Interviewer: How does the starting minibinder sit on its target, an ImmA/IrrE family metallo-endopeptidase from Phycisphaerae?

The target is: MKTSYAVRVKRWRRSMSGCAWRTDYESGRSINWIEAPMPRTPISLAIFLHEVGHHAVGFQRYKRRCEEEYHVWLWAIEKMRELGIEPDERVLRRFDLSMRYAVGKALRRGVKNLPESLMQFAPPEAASPEAASPAA

The starting binder is: VEIIDLDADPDDPEDAAARRRERERLLASDRAELGDPVRMYVSLDPAALPGSRLERLLRRELQQ

Structure prediction before any mutation:
Amino acid sequence: MKTSYAVRVKRWRRSMSGCAWRTDYESGRSINWIEAPMPRTPISLAIFLHEVGHHAVGFQRYKRRCEEEYHVWLWAIEKMRELGIEPDERVLRRFDLSMRYAVGKALRRGVKNLPESLMQFAPPEAASPEAASPAA
Amino acid sequence: VEIIDLDADPDDPEDAAARRRERERLLASDRAELGDPVRMYVSLDPAALPGSRLERLLRRELQQ
């Protein structure tokens, strides 16, 4: 399950948000960083694990941000359950909203050939027959 | 430094500026200790960017 992805917390955030980054330095050193809320509740745990998940999945695994986000969220939810903490309604809502944002952004940028697992998050007008934009 | 940031939104110039500021903050905090960065992979949660599009979306959706 866990492998060699050592993660360092740069700082704990007060908000339910975070970021993940990996930096390669001139010295040859590489460090996996996150900022995240301290995990005290299901939602803060989910967001913390989401940032750790970027390193567990790997930044170069997928070409598209929405693909990365989907797999990172699945990883985070699986880890919550492994810890005995069931994702509550707030966690599942955050997952849904974050995925709708990521997929909507990809479609606005003209990304094509998204798998069905991601298209479930597409905005309703993408399925409208009157929009008649099958190539967009 | 080479930046690999898949989150950029070309239709939102304020988003691009906010992401640039945050990346600069992240890179600057360790330079003295760790040396010059040569490559950075980054995922910035848009909810963490002040006034971001995702922050506004979350606010709208939670009001239903």

Designer: All structures and binding effects here are computed, not measured. Binder residues 38 to 45 run alongside a target strand, with backbone hydrogen bonds to its G18, A20, R22 and D24. The binder's first helix rests against target W21, and its second against target L97 and Y101. An acidic loop near the binder's N-terminus faces target R65, K105, R108 and R109. Each trial modifies the template, meaning the best design so far.

Interviewer: What does P37→L + L54→V do?

Designer: It gives a large predicted loss. In the template, binder P37 lies against target Y25 just before the pairing strand, and binder L54, in the second helix, meets target Y101. The variant cannot be placed reliably, and neither substitution can be blamed alone.

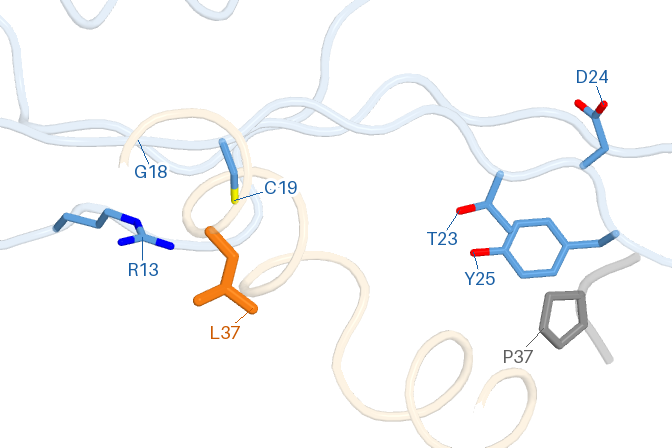
P37→L is overlaid on the earlier pose with target T23, D24 and Y25, the old side chain in gray, the new in orange and target residues in blue. The close-ups each come from a single predicted structure, whose polar contacts are dashed; the discussion ignores those that don't recur across predictions.

Interviewer: And P37→V + L54→F?

Designer: Predicted binding is greatly reduced. Both side chains remain nonpolar, but no dependable arrangement emerges, and the old contacts with target Y25 and Y101 do not explain why.

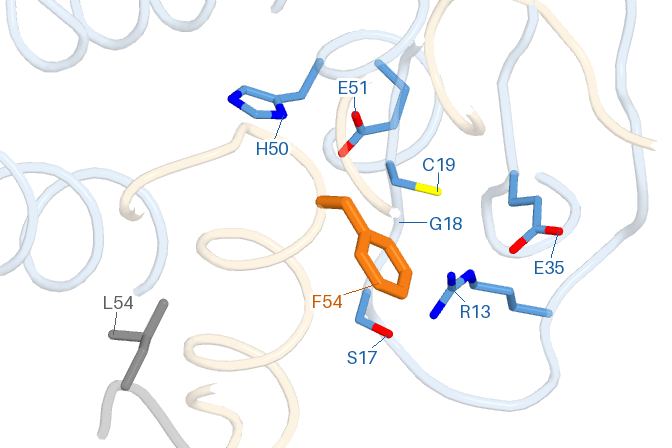
L54→F is overlaid on the earlier pose with target C19, H50 and E51.

Interviewer: What about S43→K + L54→F?

Designer: That is a predicted gain, and the pair enters the template. On the binder strand, S43 hydrogen-bonds to target H54. Lysine keeps the backbone bond to target A20, lies along target H54 and F59, and forms a salt bridge with target E69, despite the positive R65 nearby. Binder F54 extends its contact from target Y101 to L97 and S98. Either substitution could be responsible.

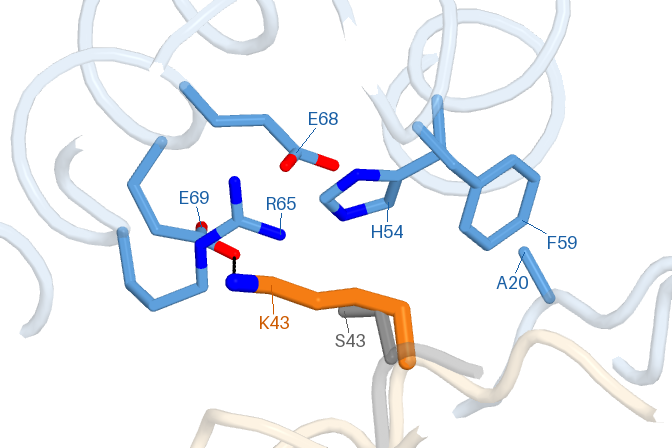
S43→K is shown with target A20, H54, F59, R65, E68 and E69.

Interviewer: How does R25→L + K43→F fare?

Designer: It is predicted to destabilize the complex severely, leaving no trustworthy placement. Binder R25, in the first helix, pairs with target E35, and binder K43 with target E69. Nonpolar replacements cannot make those salt bridges, which may account for the loss.

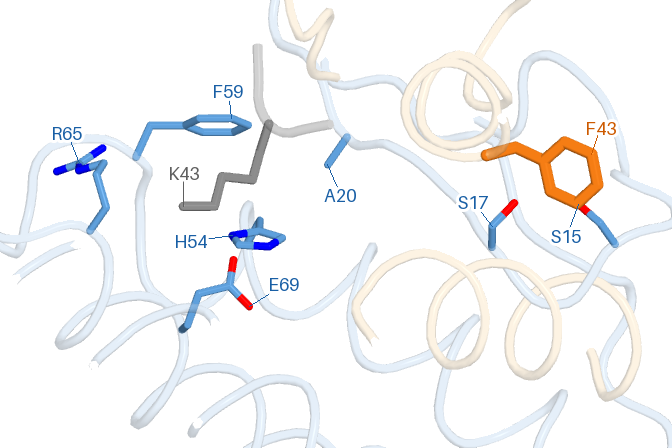
K43→F is overlaid on the earlier pose with target H54, F59 and E69.

Interviewer: What happens with P10→W?

Designer: Predicted binding is essentially unchanged, so the template stays. In the binder's acidic loop, proline only grazes target R109, whereas tryptophan lies against target R64, R65 and V111. Meanwhile, binder D7 and D9 give up contacts with target K105, so gains and losses may cancel.

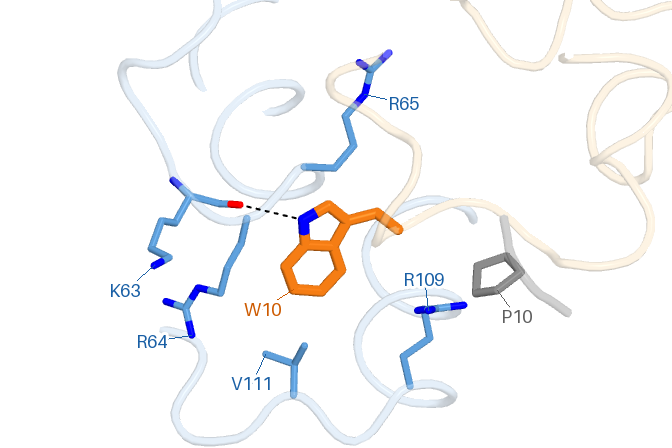
P10→W is shown with target R64, R65, R109 and V111, the old binder overlaid on the new pose.

Interviewer: And V38→S?

Designer: This is computed to be highly unfavorable, with no reliable pose. Binder V38 pairs its backbone with target D24 and nestles against target D24, Y25 and E26. Serine offers the same backbone groups, so the likely cost is losing valine's nonpolar surface and its preference for strands.

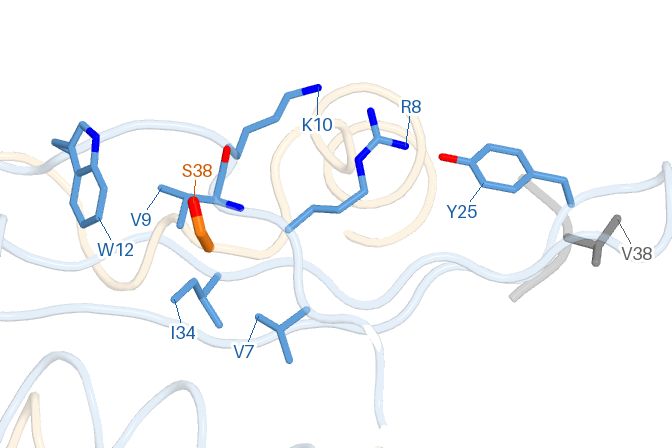
V38→S is overlaid on the earlier pose with target R8, K10 and Y25.

Interviewer: What does L26→F do?

Designer: It is predicted to be harmless, but brings no clear gain and is not kept. Either side chain reaches from the binder's first helix to target C19 and W21, so the ring finds no new partner.

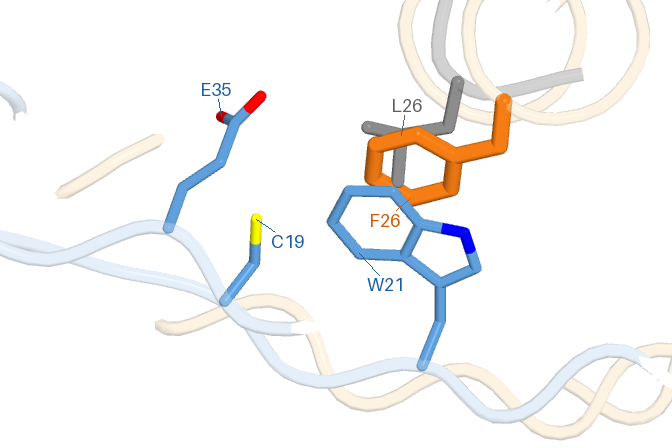
L26→F is shown with target C19, W21 and E35.

Interviewer: How about P10→D + L34→A?

Designer: Predicted binding is improved, and both carry forward. Binder D10 replaces proline's glancing contact with a salt bridge and backbone hydrogen bond to target K105, and also touches target R65. An acid plausibly suits this basic patch. In the loop after the first helix, binder A34 keeps target Y25 but lets go of target R29 and I31. The trial does not separate the two effects.

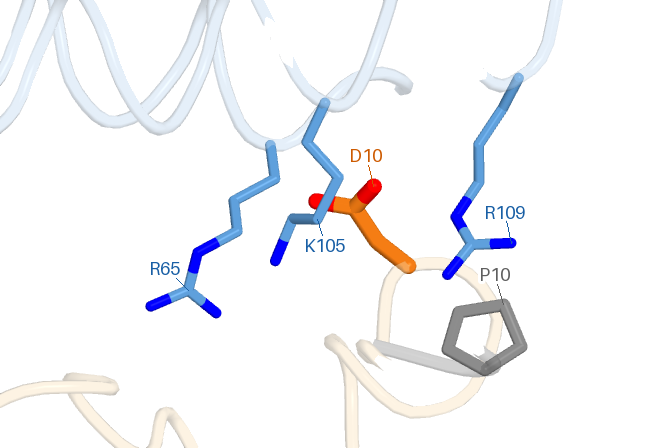
P10→D is shown with target R65, K105 and R109, the old binder overlaid on the new pose.

Interviewer: What comes of L6→S + D30→A?

Designer: The pair is predicted to stabilize the complex and joins the template. Binder L6 leans on target F59 and Q60, while serine only brushes target K63, R65 and E68. In the first helix, binder D30 hydrogen-bonds to target W21, T23 and Y25; alanine rests on T23 and bonds to Y25 through the backbone. Binder D7 and D11 gain salt bridges to target K105 and R108, so the benefit may come from the acidic loop resettling.

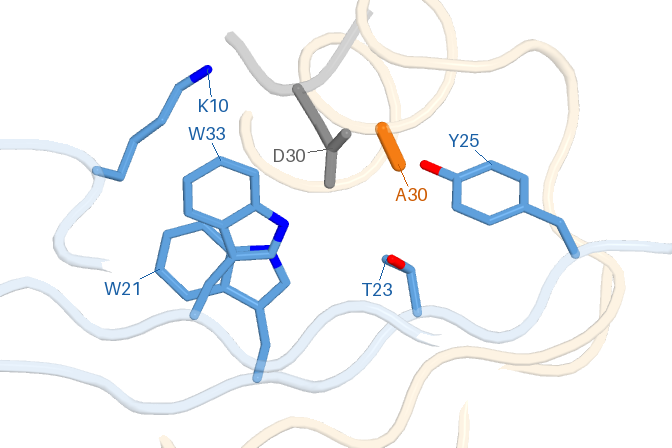
D30→A is shown with target K10, W21, T23, Y25 and W33.

Interviewer: And V42→S + K43→D?

Designer: A large predicted loss follows, with no credible pose. Binder V42 makes only light contact, though it may support the strand. Binder K43 now pairs with target E68, which aspartate would be expected to repel. Both substitutions could contribute.

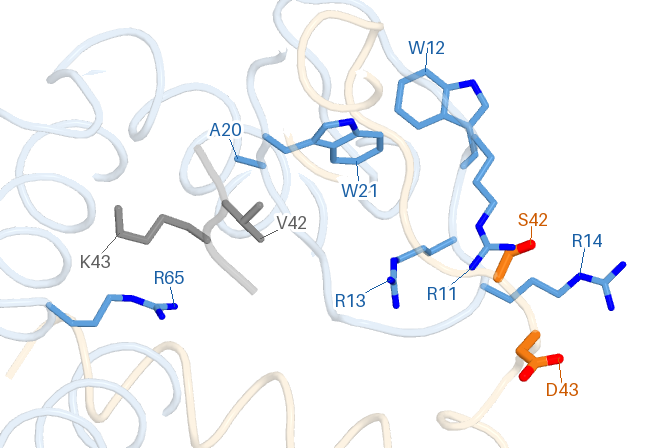
V42→S + K43→D is overlaid on the earlier pose with target A20, W21 and R65.

Interviewer: What about S6→A + P37→V?

Designer: Predicted binding is about the same, and neither is adopted. Binder residue 6 stays at the fringe, and V37 meets target Y25 as proline does. So P37→V and L54→F each appear in a tolerated variant, despite their large predicted loss together. The surrounding sequence seems to matter.

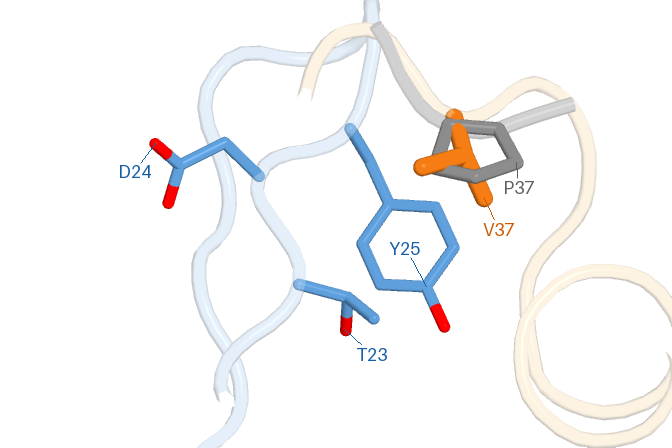
P37→V is shown with target T23, D24 and Y25.

Interviewer: How does D9→P + K43→G turn out?

Designer: It is predicted to be very harmful, and the binder's position becomes uncertain. Binder D9 has a backbone hydrogen bond with target R109, which proline might disturb by constraining the loop. Glycine removes the side chain that reaches target H54, F59 and E68, and may loosen the strand.

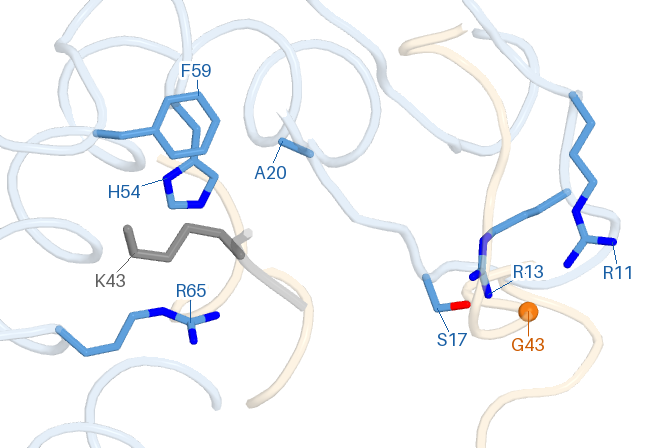
K43→G is overlaid on the earlier pose with target A20, H54, F59 and R65.

Interviewer: And L26→F + K43→S?

Designer: Predicted binding is sharply reduced, with no dependable placement. Binder L26 sits against target W21, and phenylalanine there is tolerated in an earlier template. Suspicion therefore falls on serine, which cannot replace lysine's salt bridge to target E68. Still, the starting binder docks with S43, so context probably contributes.

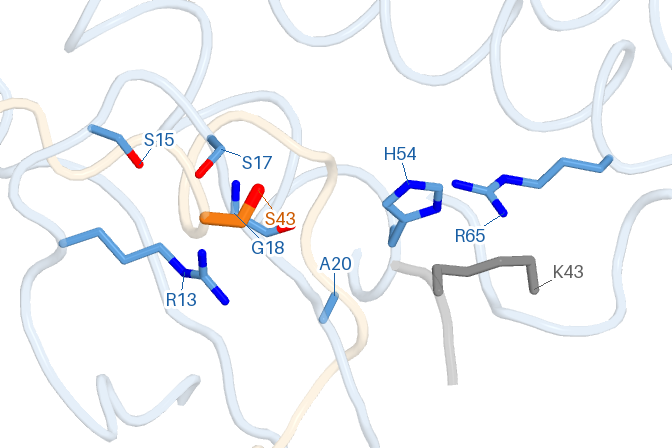
K43→S is overlaid on the earlier pose with target A20, H54 and R65.

Interviewer: What does G35→V do?

Designer: It is computed to be strongly unfavorable, and no reliable complex results. Binder G35 hardly meets target Y25, so contacts do not explain this. The loop leading into the strand may need a backbone shape that glycine adopts easily and valine resists.

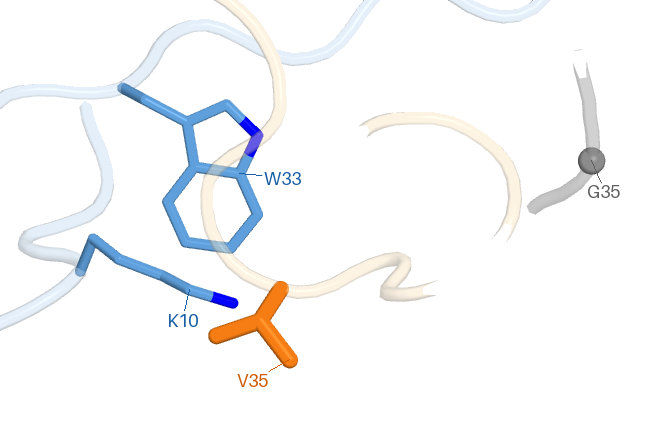
G35→V is overlaid on the earlier pose with target K10 and W33.

Interviewer: What about K43→D alone?

Designer: The predicted loss is large, again without a trustworthy pose. This isolates binder position 43. Lysine's long chain runs past target H54, F59 and R65 to pair with target E68. Aspartate is presumably too short for that packing, and its charge would repel the glutamate.

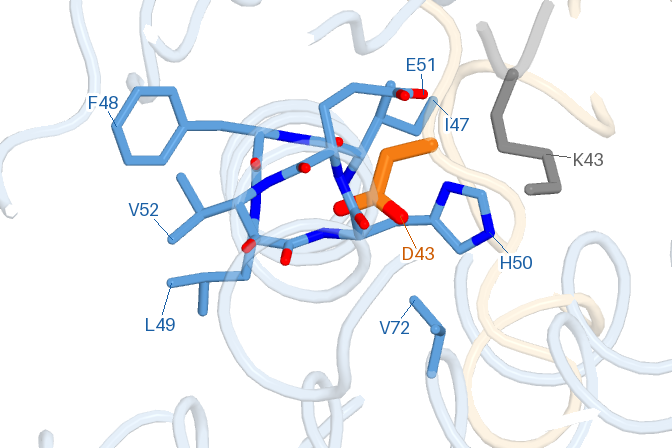
K43→D is overlaid on the earlier pose with target H50, E51 and V72.

Interviewer: And D5→F + L26→P?

Designer: Together they are predicted to destabilize the complex greatly, leaving its arrangement unresolved. Binder D5 only skims target R65, while binder L26 rests on target W21. Proline probably disrupts the first helix, though removing a loop acid may also matter.

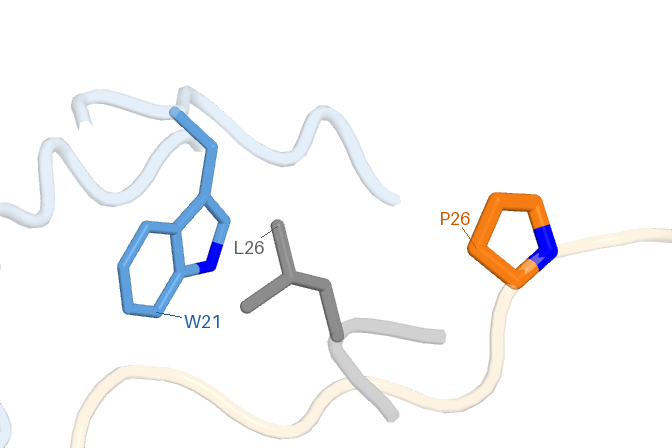
L26→P is overlaid on the earlier pose with target W21.

Interviewer: What happens with F54→V?

Designer: It is predicted to be helpful and is kept. Binder F54 touches target R94, L97, S98 and Y101, whereas valine touches only Y101. Binder L62 now reaches target R94, and binder R53 moves away from the like-charged target R108. The smaller side chain may let the second helix settle more comfortably.

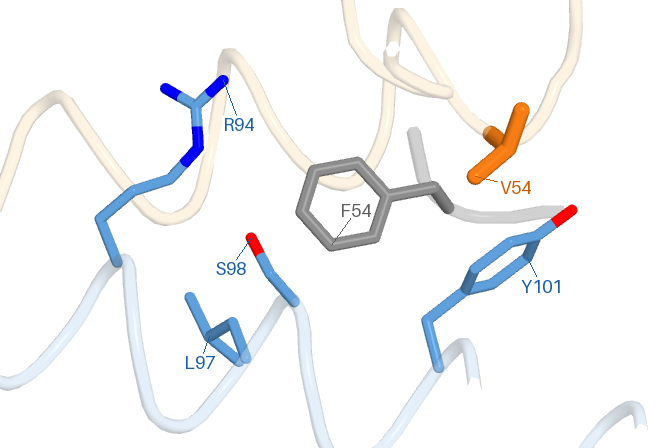
F54→V is shown with target R94, L97, S98 and Y101.

Interviewer: Which design comes out best overall?

Designer: The one carrying L6→S + P10→D + D30→A + L34→A + S43→K + L54→V, a large predicted gain over the start with a confidently modelled interface.

Its sequence is: VEIIDSDADDDDPEDAAARRRERERLLASARAEAGDPVRMYVKLDPAALPGSRVERLLRRELQQ

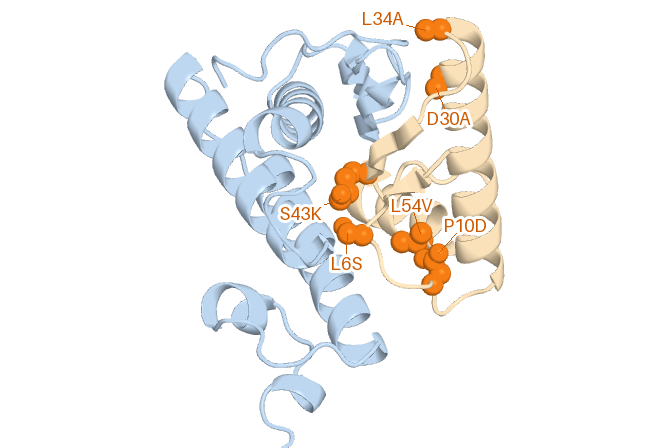
The whole final complex is shown with the target in pale blue, the binder in pale orange and side chains differing from the start as orange spheres.

Interviewer: What does this target want from a binder?

Designer: The predictions favor a binder strand paired with target G18 through D24. On that strand, they favor valine at 38 against target Y25, and a long, positive lysine at 43 that passes target H54 and F59 to reach E68. They also favor an acidic loop, with binder D7, D9, D10 and D11 facing target R65, K105, R108 and R109.

The binder's helices contribute nonpolar contacts: leucine or phenylalanine at 26 against target W21, and valine in preference to phenylalanine at 54 against target Y101. Small residues suit binder positions 6, 30 and 34, although that evidence comes from paired substitutions.

The clearest things to avoid in the binder are aspartate at 43, serine at 38 and valine in place of G35. Every other replacement of K43, and proline at 26, also accompanies a large predicted loss, though always alongside another substitution. Extra bulk alone, as with tryptophan at 10, brings no predicted gain, so matching charge and preserving backbone shape appear to matter more than touching more of the target.